# Tuning an antibody against prefoldin subunit 1

The starting design was an antibody Fv set against a helical surface of prefoldin subunit 1 from Hanseniaspora. Structures and outcomes here were computed rather than measured, so every effect on binding is a prediction.

Target: MAVTEQDQRELSISQQQLVQLNQQKQLLKLTETELIEKNNKDYIYTGIGKAFFKQNKQDFQKQIKDNTDMIDEHLNAIHKKIDIISKK

Starting design: VH: EVQLVESGGGLIQPGGSLRLSCAASGFTLRDDFMSWVRQAPGKGLEWVSVIYRKRLIQYADSVKGRFTISRDNSKNTLYLQMSSLRAEDTAVYYCARNEINTFEYWGQGTMVTVSS VL: DIQMTQSPFTLSASVGDRVTITCRASQSIFNTVNWYQQKPGKAPKLLIYATNNLQSGVPSRFSGSESGTDFTLTISSLQPEDFATYYCQQQQLTHITFGQGTKVEIK

The two are predicted to dock like this:
Amino acid sequence: MAVTEQDQRELSISQQQLVQLNQQKQLLKLTETELIEKNNKDYIYTGIGKAFFKQNKQDFQKQIKDNTDMIDEHLNAIHKKIDIISKK
Amino acid sequence: EVQLVESGGGLIQPGGSLRLSCAASGFTLRDDFMSWVRQAPGKGLEWVSVIYRKRLIQYADSVKGRFTISRDNSKNTLYLQMSSLRAEDTAVYYCARNEINTFEYWGQGTMVTVSS
Amino acid sequence: DIQMTQSPFTLSASVGDRVTITCRASQSIFNTVNWYQQKPGKAPKLLIYATNNLQSGVPSRFSGSESGTDFTLTISSLQPEDFATYYCQQQQLTHITFGQGTKVEIK
Repeated sequence: MAVTEQDQRELSISQQQLVQLNQQKQLLKLTETELIEKNNKDYIYTGIGKAFFKQNKQDFQKQIKDNTDMIDEHLNAIHKKIDIISKK
Repeated sequence: EVQLVESGGGLIQPGGSLRLSCAASGFTLRDDFMSWVRQAPGKGLEWVSVIYRKRLIQYADSVKGRFTISRDNSKNTLYLQMSSLRAEDTAVYYCARNEINTFEYWGQGTMVTVSS
Repeated sequence: DIQMTQSPFTLSASVGDRVTITCRASQSIFNTVNWYQQKPGKAPKLLIYATNNLQSGVPSRFSGSESGTDFTLTISSLQPEDFATYYCQQQQLTHITFGQGTKVEIK
């Protein structure tokens, strides 16, 4: 089976999306380590525009988990797309 | 061919409830990300909710706690259960297939009017 | 949340003109944006995905680009059928966000 020029472009886009999403996932992991695991308080401060707001640590941790799970959903979908194109 | 057909819109009083349906054909709804996107008359597009393959669900802040997205895989149908409706919920509601944050396929929309 | 600010809100141009629509992200988190065309009474239609990739069947006069937090849709030579409203959509995973829209009017 032959991979078309359109298939080559779609593979390139998908690979760029993987890099971008993995970078975002790494940033979430770093944020969790620095602001959650190494922080001994039950709260953190987050920025909104030019202001910082006190936020419950557990709520922020849930946000990180939800975002990580969402990234994993997209990574899975991209891998399946790559597999489909590669099996042509 | 992929088709999405919304239904269930209508006129409802503030505080009321309504369930929208989106019948999918040409693909298996279980295997895709599905979203609701709304558009108030004369206004722009506003994402409402998404359901992912592994049943992860997200909502826009404006509808959190009032709307519930779900799907029935045996009927290949997506739902949006709306409750505690407000005037600002008045909009055309589209269902859309959300492949990797890209909305390639959209239904025709169904109109929800929230008015006394 | 990432805000997407489109400009202009309304654009009047003649057939054959080069038209540029800009979408600015409030934060420099994502590098990719999708563009949609919507005609009155119709659902949006995907034009460009991942910032600069034309969807199948979209004429080559449409193109997308980025510079920092600015994303641009360009129509190189405006045609009568390009009368529509255009929306950008950022691909940040936490909240899917659309720009406010740009209505292109043929003068």

H: and L: mark the antibody's heavy and light chains, each numbered sequentially; residues without a prefix belong to the target. The heavy chain covered the helix around Met70, Glu73, His74 and Ala77. The light chain shared Met70 and His74 and reached a second stretch, from Glu10 to Gln24. This design was the first reference, and each step was built on and compared with the best design so far.

## CDR-H2 and the light-chain contacts

Step 1 introduced H:K54R/H:R55G/L:F30N. H:Lys54 had lain against Glu73 with a backbone hydrogen bond, H:Arg55 had grazed Glu73, and L:Phe30 had rested on Gln20 and Gln24. Predicted affinity increased, and the variant became the reference. H:Arg54 kept that bond and added a salt bridge to Glu73, a hydrogen bond to Asp72's backbone and contact with Asn76. H:Gly55 remained marginal, while L:Asn30 made a backbone hydrogen bond with Gln20. Arginine's broad charged group plausibly suited this acidic patch, though no mutation was tested alone.

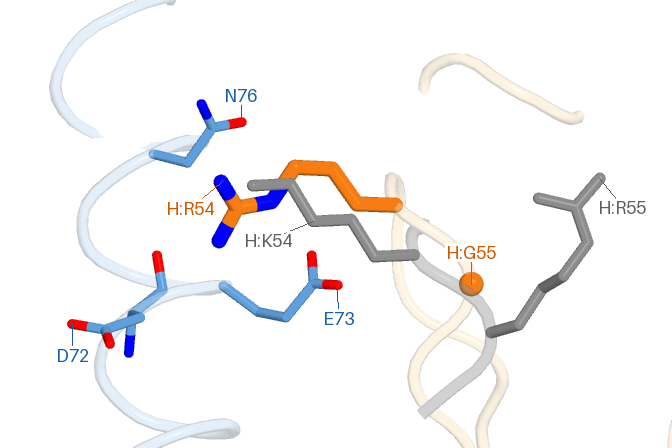
H:K54R/H:R55G beside Asp72, Glu73 and Asn76, with old side chains gray, new ones orange and target residues blue. Throughout, dashed lines are the polar contacts of just the one model drawn; the description keeps to bonds found in a majority of the models.

In step 2, H:Y52Q/L:A50L replaced a CDR-H2 tyrosine lying across Met70, Glu73 and His74, and a CDR-L2 alanine touching Ile13. The variant underperformed badly in silico and could not be placed reliably. Losing the ring's broad surface, or crowding Ile13, may have been responsible.

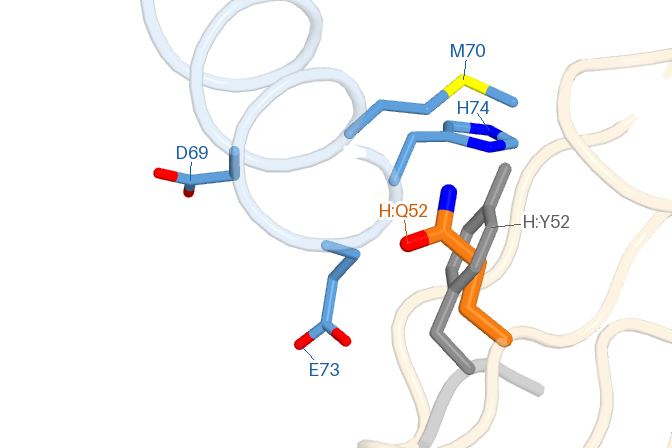
H:Y52Q with Met70, Glu73 and His74.

Step 3 combined H:Y52R/L:L93M/L:T94G. Besides the tyrosine, it changed CDR-L3, where L:Leu93 met Leu21, Met70, Ile71 and His74, and L:Thr94 met Met70. The predicted effect was strongly negative. No dependable pose emerged, perhaps because all these mutations disturbed the packing around Met70.

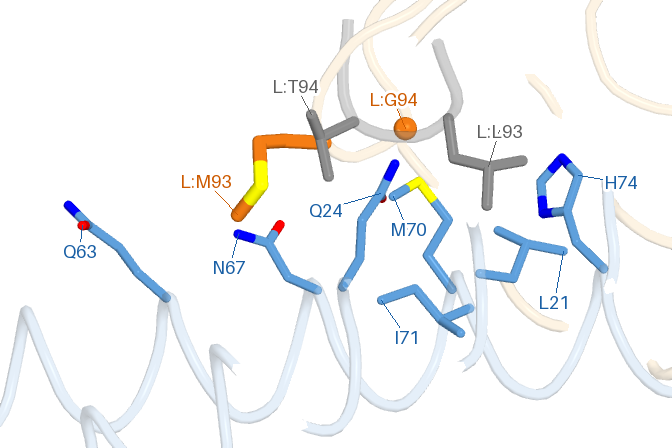
L:L93M/L:T94G laid onto the reference pose near Leu21, Met70, Ile71 and His74.

Step 4, H:F33Y/H:R54Q, altered the CDR-H1 ring against His74 and Ala77 and the arginine paired with Glu73. By the model, this variant was far less likely to bind, and its position was uncertain. Glutamine cannot form a salt bridge, and the added hydroxyl may have lacked room.

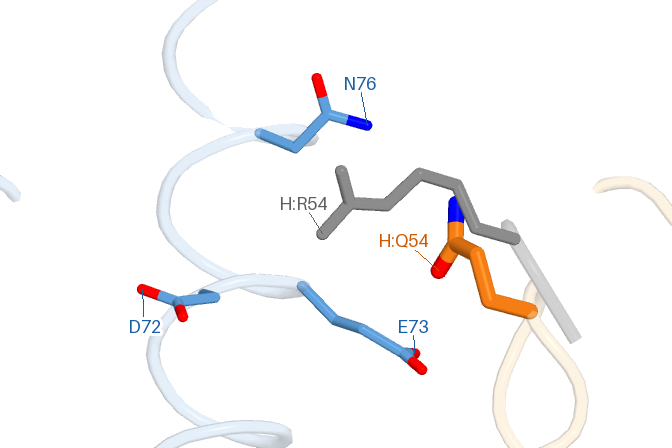
H:R54Q with Asp72, Glu73 and Asn76.

Step 5 tried H:L56D/L:Y49F. H:Leu56 had covered Asp69, Met70 and Glu73, while the framework residue L:Tyr49 had hydrogen-bonded to Gln6 and Glu10 and touched Ile13. Predicted affinity fell sharply, leaving no trustworthy pose. Aspartate probably faced repulsion from the nearby acids, and phenylalanine lacks tyrosine's hydrogen-bonding hydroxyl.

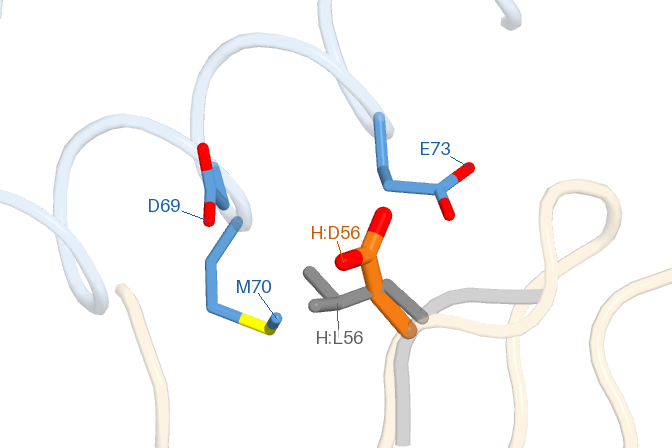
H:L56D with Asp69, Met70 and Glu73.

Step 6 made H:Y52F/H:R53Y/L:L93I. H:Tyr52 and L:Leu93 had both touched Met70 and His74, and H:Arg53 had sat on Ala77, near the like-charged Lys80. The predicted effect was heavily negative. Without a reliable structure, the cause stayed open, although isoleucine's earlier branching could have fitted poorly.

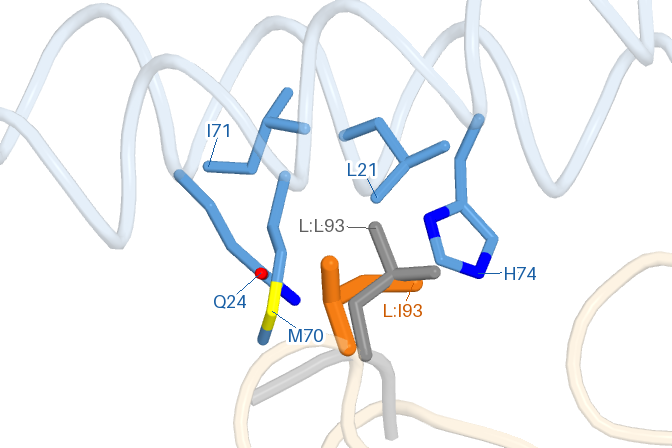
L:L93I with Leu21, Met70, Ile71 and His74.

In step 7, H:F33I/H:L56F removed the ring beside His74 and Ala77 and put one in place of the leucine over Asp69, Met70 and Glu73. The variant greatly underperformed in silico and found no convincing placement. Both sites stayed hydrophobic, suggesting that shape mattered too.

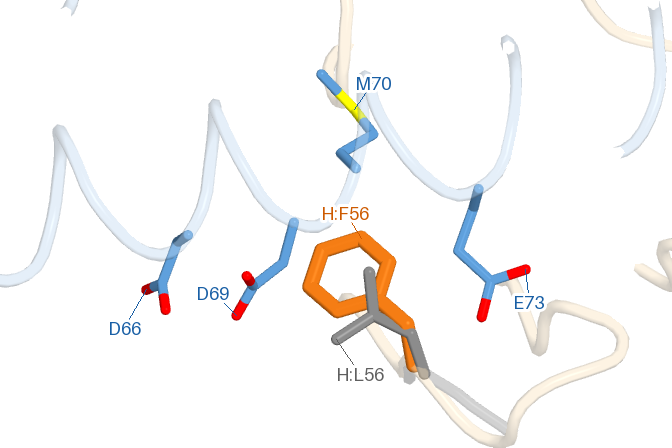
H:L56F laid onto the reference pose near Asp69, Met70 and Glu73.

## The Lys80 edge and neighboring loops

Step 8 introduced H:R53E/L:Q92Y. H:Arg53 had touched Ala77 close to Lys80, whereas L:Gln92 had no steady target contact. The model rated the variant more likely to bind, and it became the reference. H:Glu53 formed a salt bridge with Lys80, while L:Tyr92 still made no lasting contact. Turning repulsion into attraction was the likeliest explanation, though an indirect contribution from the tyrosine remained possible.

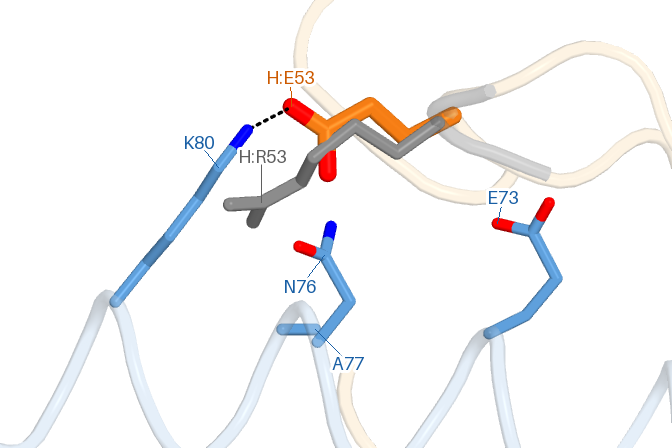
H:R53E with Asn76, Ala77 and Lys80.

Step 9, H:Y52Q/H:G55R, replaced the tyrosine over Met70, Glu73 and His74 and restored arginine where glycine skimmed Glu73. Predicted affinity decreased steeply, and the pose was unresolved. The starting design had accommodated H:Arg55, so suspicion fell mainly on H:Y52Q, shared with step 2.

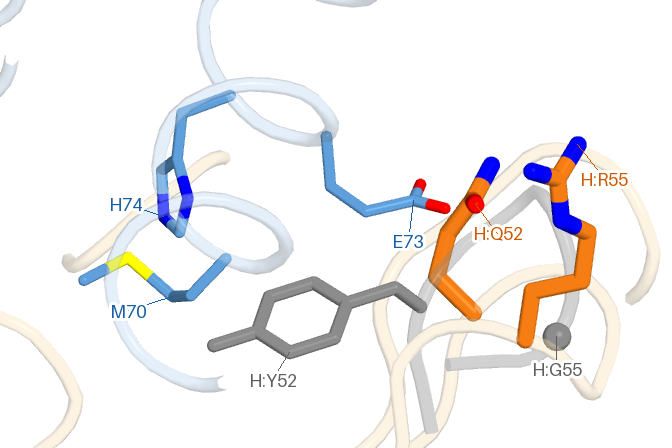
H:Y52Q/H:G55R laid onto the reference pose near Met70, Glu73 and His74.

Step 10 paired H:Q58H/L:N30F. H:Gln58 had leaned on Met70, and in this reference L:Asn30 only brushed Gln20. The variant outperformed in silico and became the reference. H:His58 lightly touched Asp66 and Met70. The restored L:Phe30 now lay against Gln17, Leu21 and His74, a different site from its original one, and L:Ile29 gained Leu21 and Met70. This added nonpolar packing probably helped, although the histidine's share was unknown.

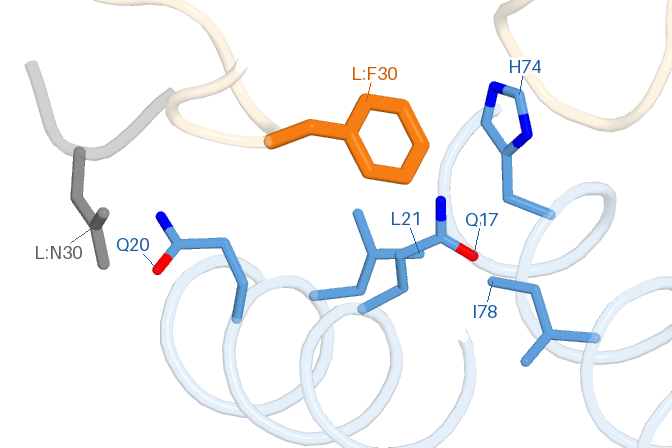
L:N30F with Gln17, Leu21 and His74, the earlier binder laid onto the new pose.

## The surface around Glu73

Step 11 tested H:F33L/H:L56Y, changing the ring on His74 and Ala77 and the leucine on Asp69, Met70 and Glu73. The predicted effect was strongly negative. H:Leu33 scarcely reached its partners, and H:Tyr56 kept Met70 and Glu73 but not Asp69. H:Tyr52 gained a hydrogen bond to His74, but those from H:Arg54 to Asp72 and L:Asn31 to Gln20 disappeared. The altered shapes seemed to shift the fit across both chains.

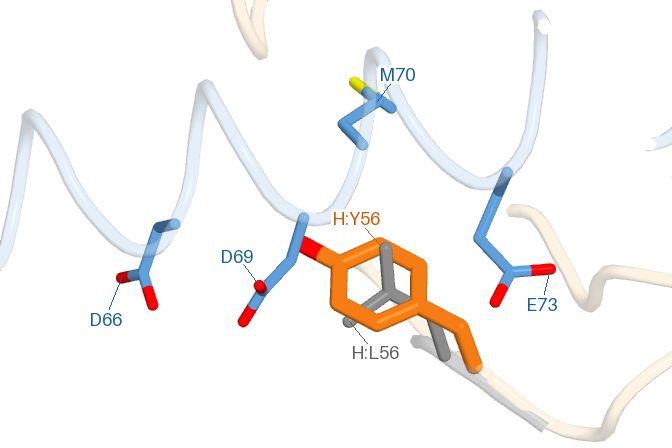
H:L56Y with Asp69, Met70 and Glu73.

Step 12, H:R54D/L:Y49D, put aspartates in place of the arginine bonded to Asp72 and Glu73 and the tyrosine bonded to Gln6 and Glu10. The variant was much less likely to bind, by the model, and had no credible pose. Both new charges would have faced acidic residues, making repulsion a likely cause.

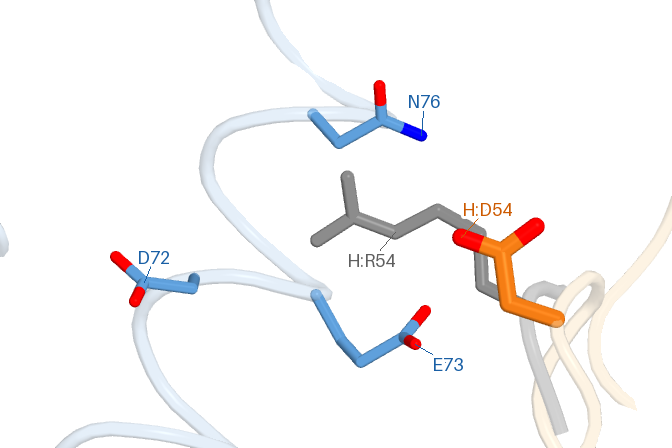
H:R54D laid onto the reference pose near Asp72, Glu73 and Asn76.

In step 13, H:L56V/L:N31T shortened the leucine over Asp69, Met70 and Glu73 and replaced the asparagine bonded to Gln20. Predicted affinity was essentially unchanged, so the reference stood. H:Val56 kept Asp69 and Glu73, and both it and H:Gly55 gained backbone hydrogen bonds to Glu73. L:Thr31 only grazed Gln20, and L:Gln91 lost its hydrogen bond to His74. Gains and losses may have cancelled.

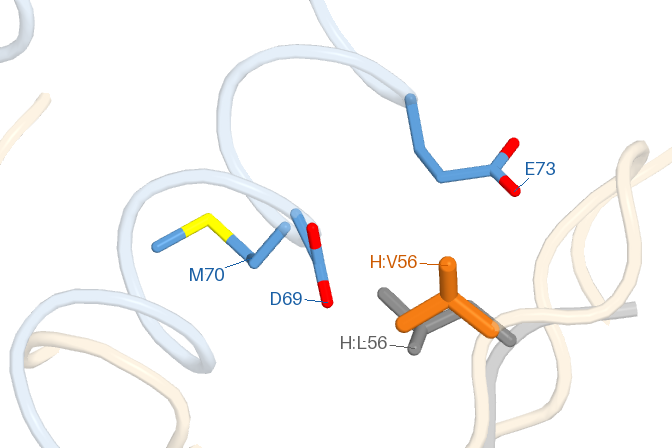
H:L56V with Asp69, Met70 and Glu73.

Step 14 combined H:F33V/H:Y52E/H:L56D, at positions that together covered Asp69, Met70, Glu73, His74 and Ala77. It severely underperformed in silico, with no settled pose. Stripping away rings while adding acids beside Glu73 probably harmed both packing and charge balance.

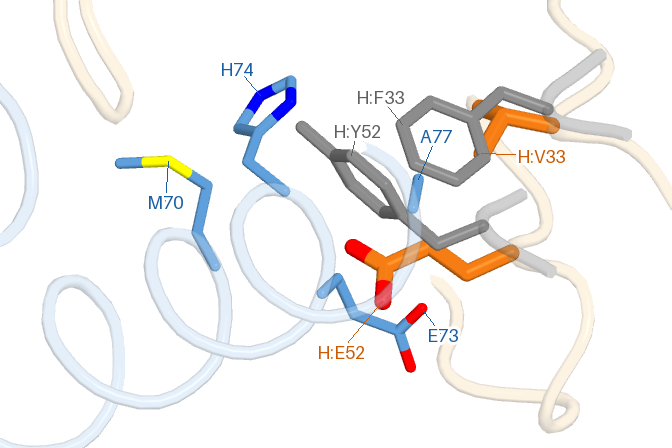
H:F33V/H:Y52E laid onto the reference pose near Glu73, His74 and Ala77.

## The light chain along Gln6 to Leu21

Step 15, L:F30Q/L:Y49A, removed the ring against Gln17, Leu21 and His74 and the tyrosine engaging Gln6, Glu10 and Ile13. Predicted affinity decreased. L:Gln30 made no steady contact, L:Ala49 hardly reached Ile13, and L:Ile29 lost Leu21 and Met70. New contacts from H:Ile100 and H:His58 apparently could not make up for the weakened light-chain hold.

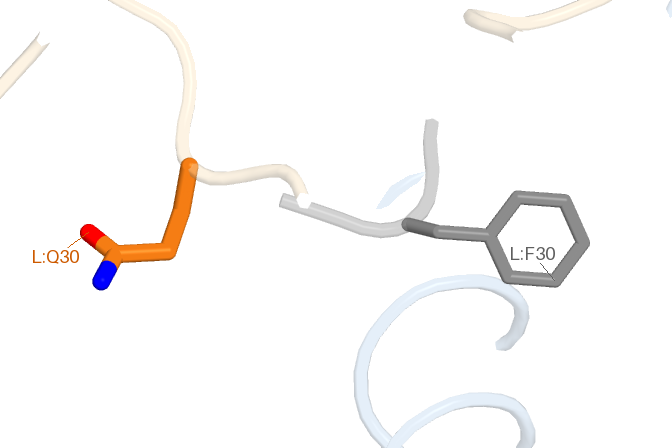
L:F30Q, with the earlier binder laid onto the new pose.

Step 16 made H:Y52R/H:G55K/L:N53E. H:Tyr52 had rested on Glu73 and His74, H:Gly55 had skimmed Glu73, and L:Asn53 had touched Arg9 and Ile13. The model judged binding far less likely. H:Arg52 formed a salt bridge with Glu73, as did L:Glu53 with Arg9, while H:Lys55 remained marginal. However, H:Arg52 left His74 and approached Lys80, H:Glu53 lost Asn76 and Lys80, and H:Arg54 lost Asp72. The new charge pairs seemed to come at the expense of a better network.

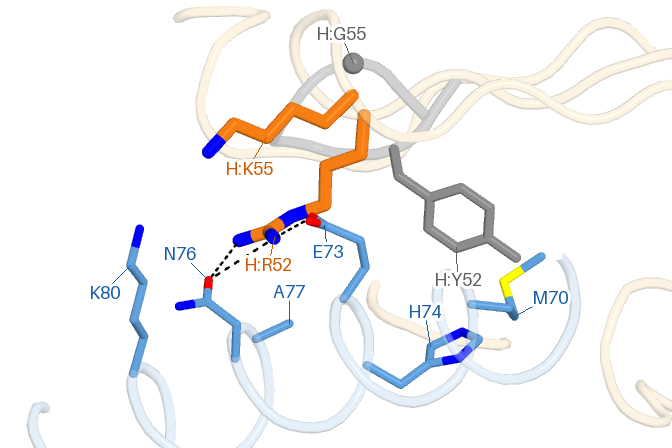
H:Y52R/H:G55K with Glu73, His74, Asn76 and Lys80.

Step 17, H:Y52F/L:Y49K, changed the tyrosine on Glu73 and His74 and the one bonded to Gln6 and Glu10. The predicted effect was negative. H:Phe52 kept its neighbors and added Met70, but nearby H:Glu53 and H:Arg54 lost hydrogen bonds. L:Lys49 formed a salt bridge with Glu10, yet gave up Gln6 and sat near Lys81, where repulsion may have offset the gain.

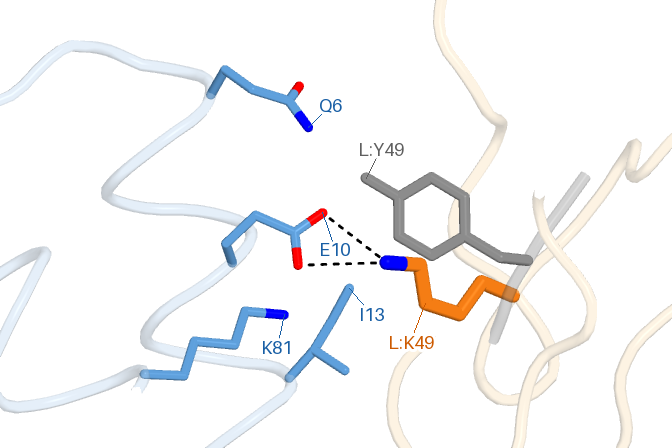
L:Y49K with Gln6, Glu10, Ile13 and Lys81.

## What the target favored

The best design came from step 10 and carried H:R53E/H:K54R/H:R55G/H:Q58H/L:Q92Y, with L:Phe30 restored. Its modeled interface was confident, and it far outperformed the start in silico.

Final design: VH: EVQLVESGGGLIQPGGSLRLSCAASGFTLRDDFMSWVRQAPGKGLEWVSVIYERGLIHYADSVKGRFTISRDNSKNTLYLQMSSLRAEDTAVYYCARNEINTFEYWGQGTMVTVSS VL: DIQMTQSPFTLSASVGDRVTITCRASQSIFNTVNWYQQKPGKAPKLLIYATNNLQSGVPSRFSGSESGTDFTLTISSLQPEDFATYYCQQQYLTHITFGQGTKVEIK

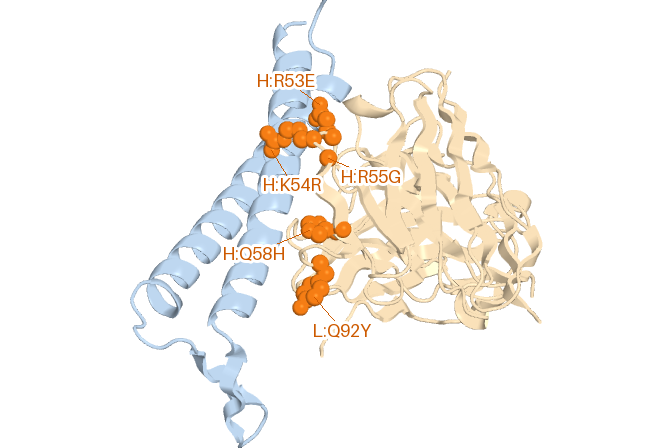
The final complex, target pale blue and binder pale orange, with side chains that differ from the start as orange spheres.

The predictions favored an aromatic core, with H:Phe33 and H:Tyr52 over Glu73, His74 and Ala77, and L:Phe30 against Leu21 and His74. Around it they favored locally matched charges: H:Arg54 for Asp72 and Glu73, H:Glu53 for Lys80, and the untested H:Glu99 for Lys81. H:56 suited a modest aliphatic side chain, leucine or valine, and L:49 a tyrosine able to hydrogen-bond to Gln6 and Glu10.

The predictions disfavored acids facing Asp69, Glu73 or Glu10, bulky rings at H:56, and new salt bridges that displaced existing contacts. Every variant replacing H:Phe33, H:Tyr52 or L:Tyr49 did worse, even with similar side chains. Because mutations always came in groups, these preferences remain inferences.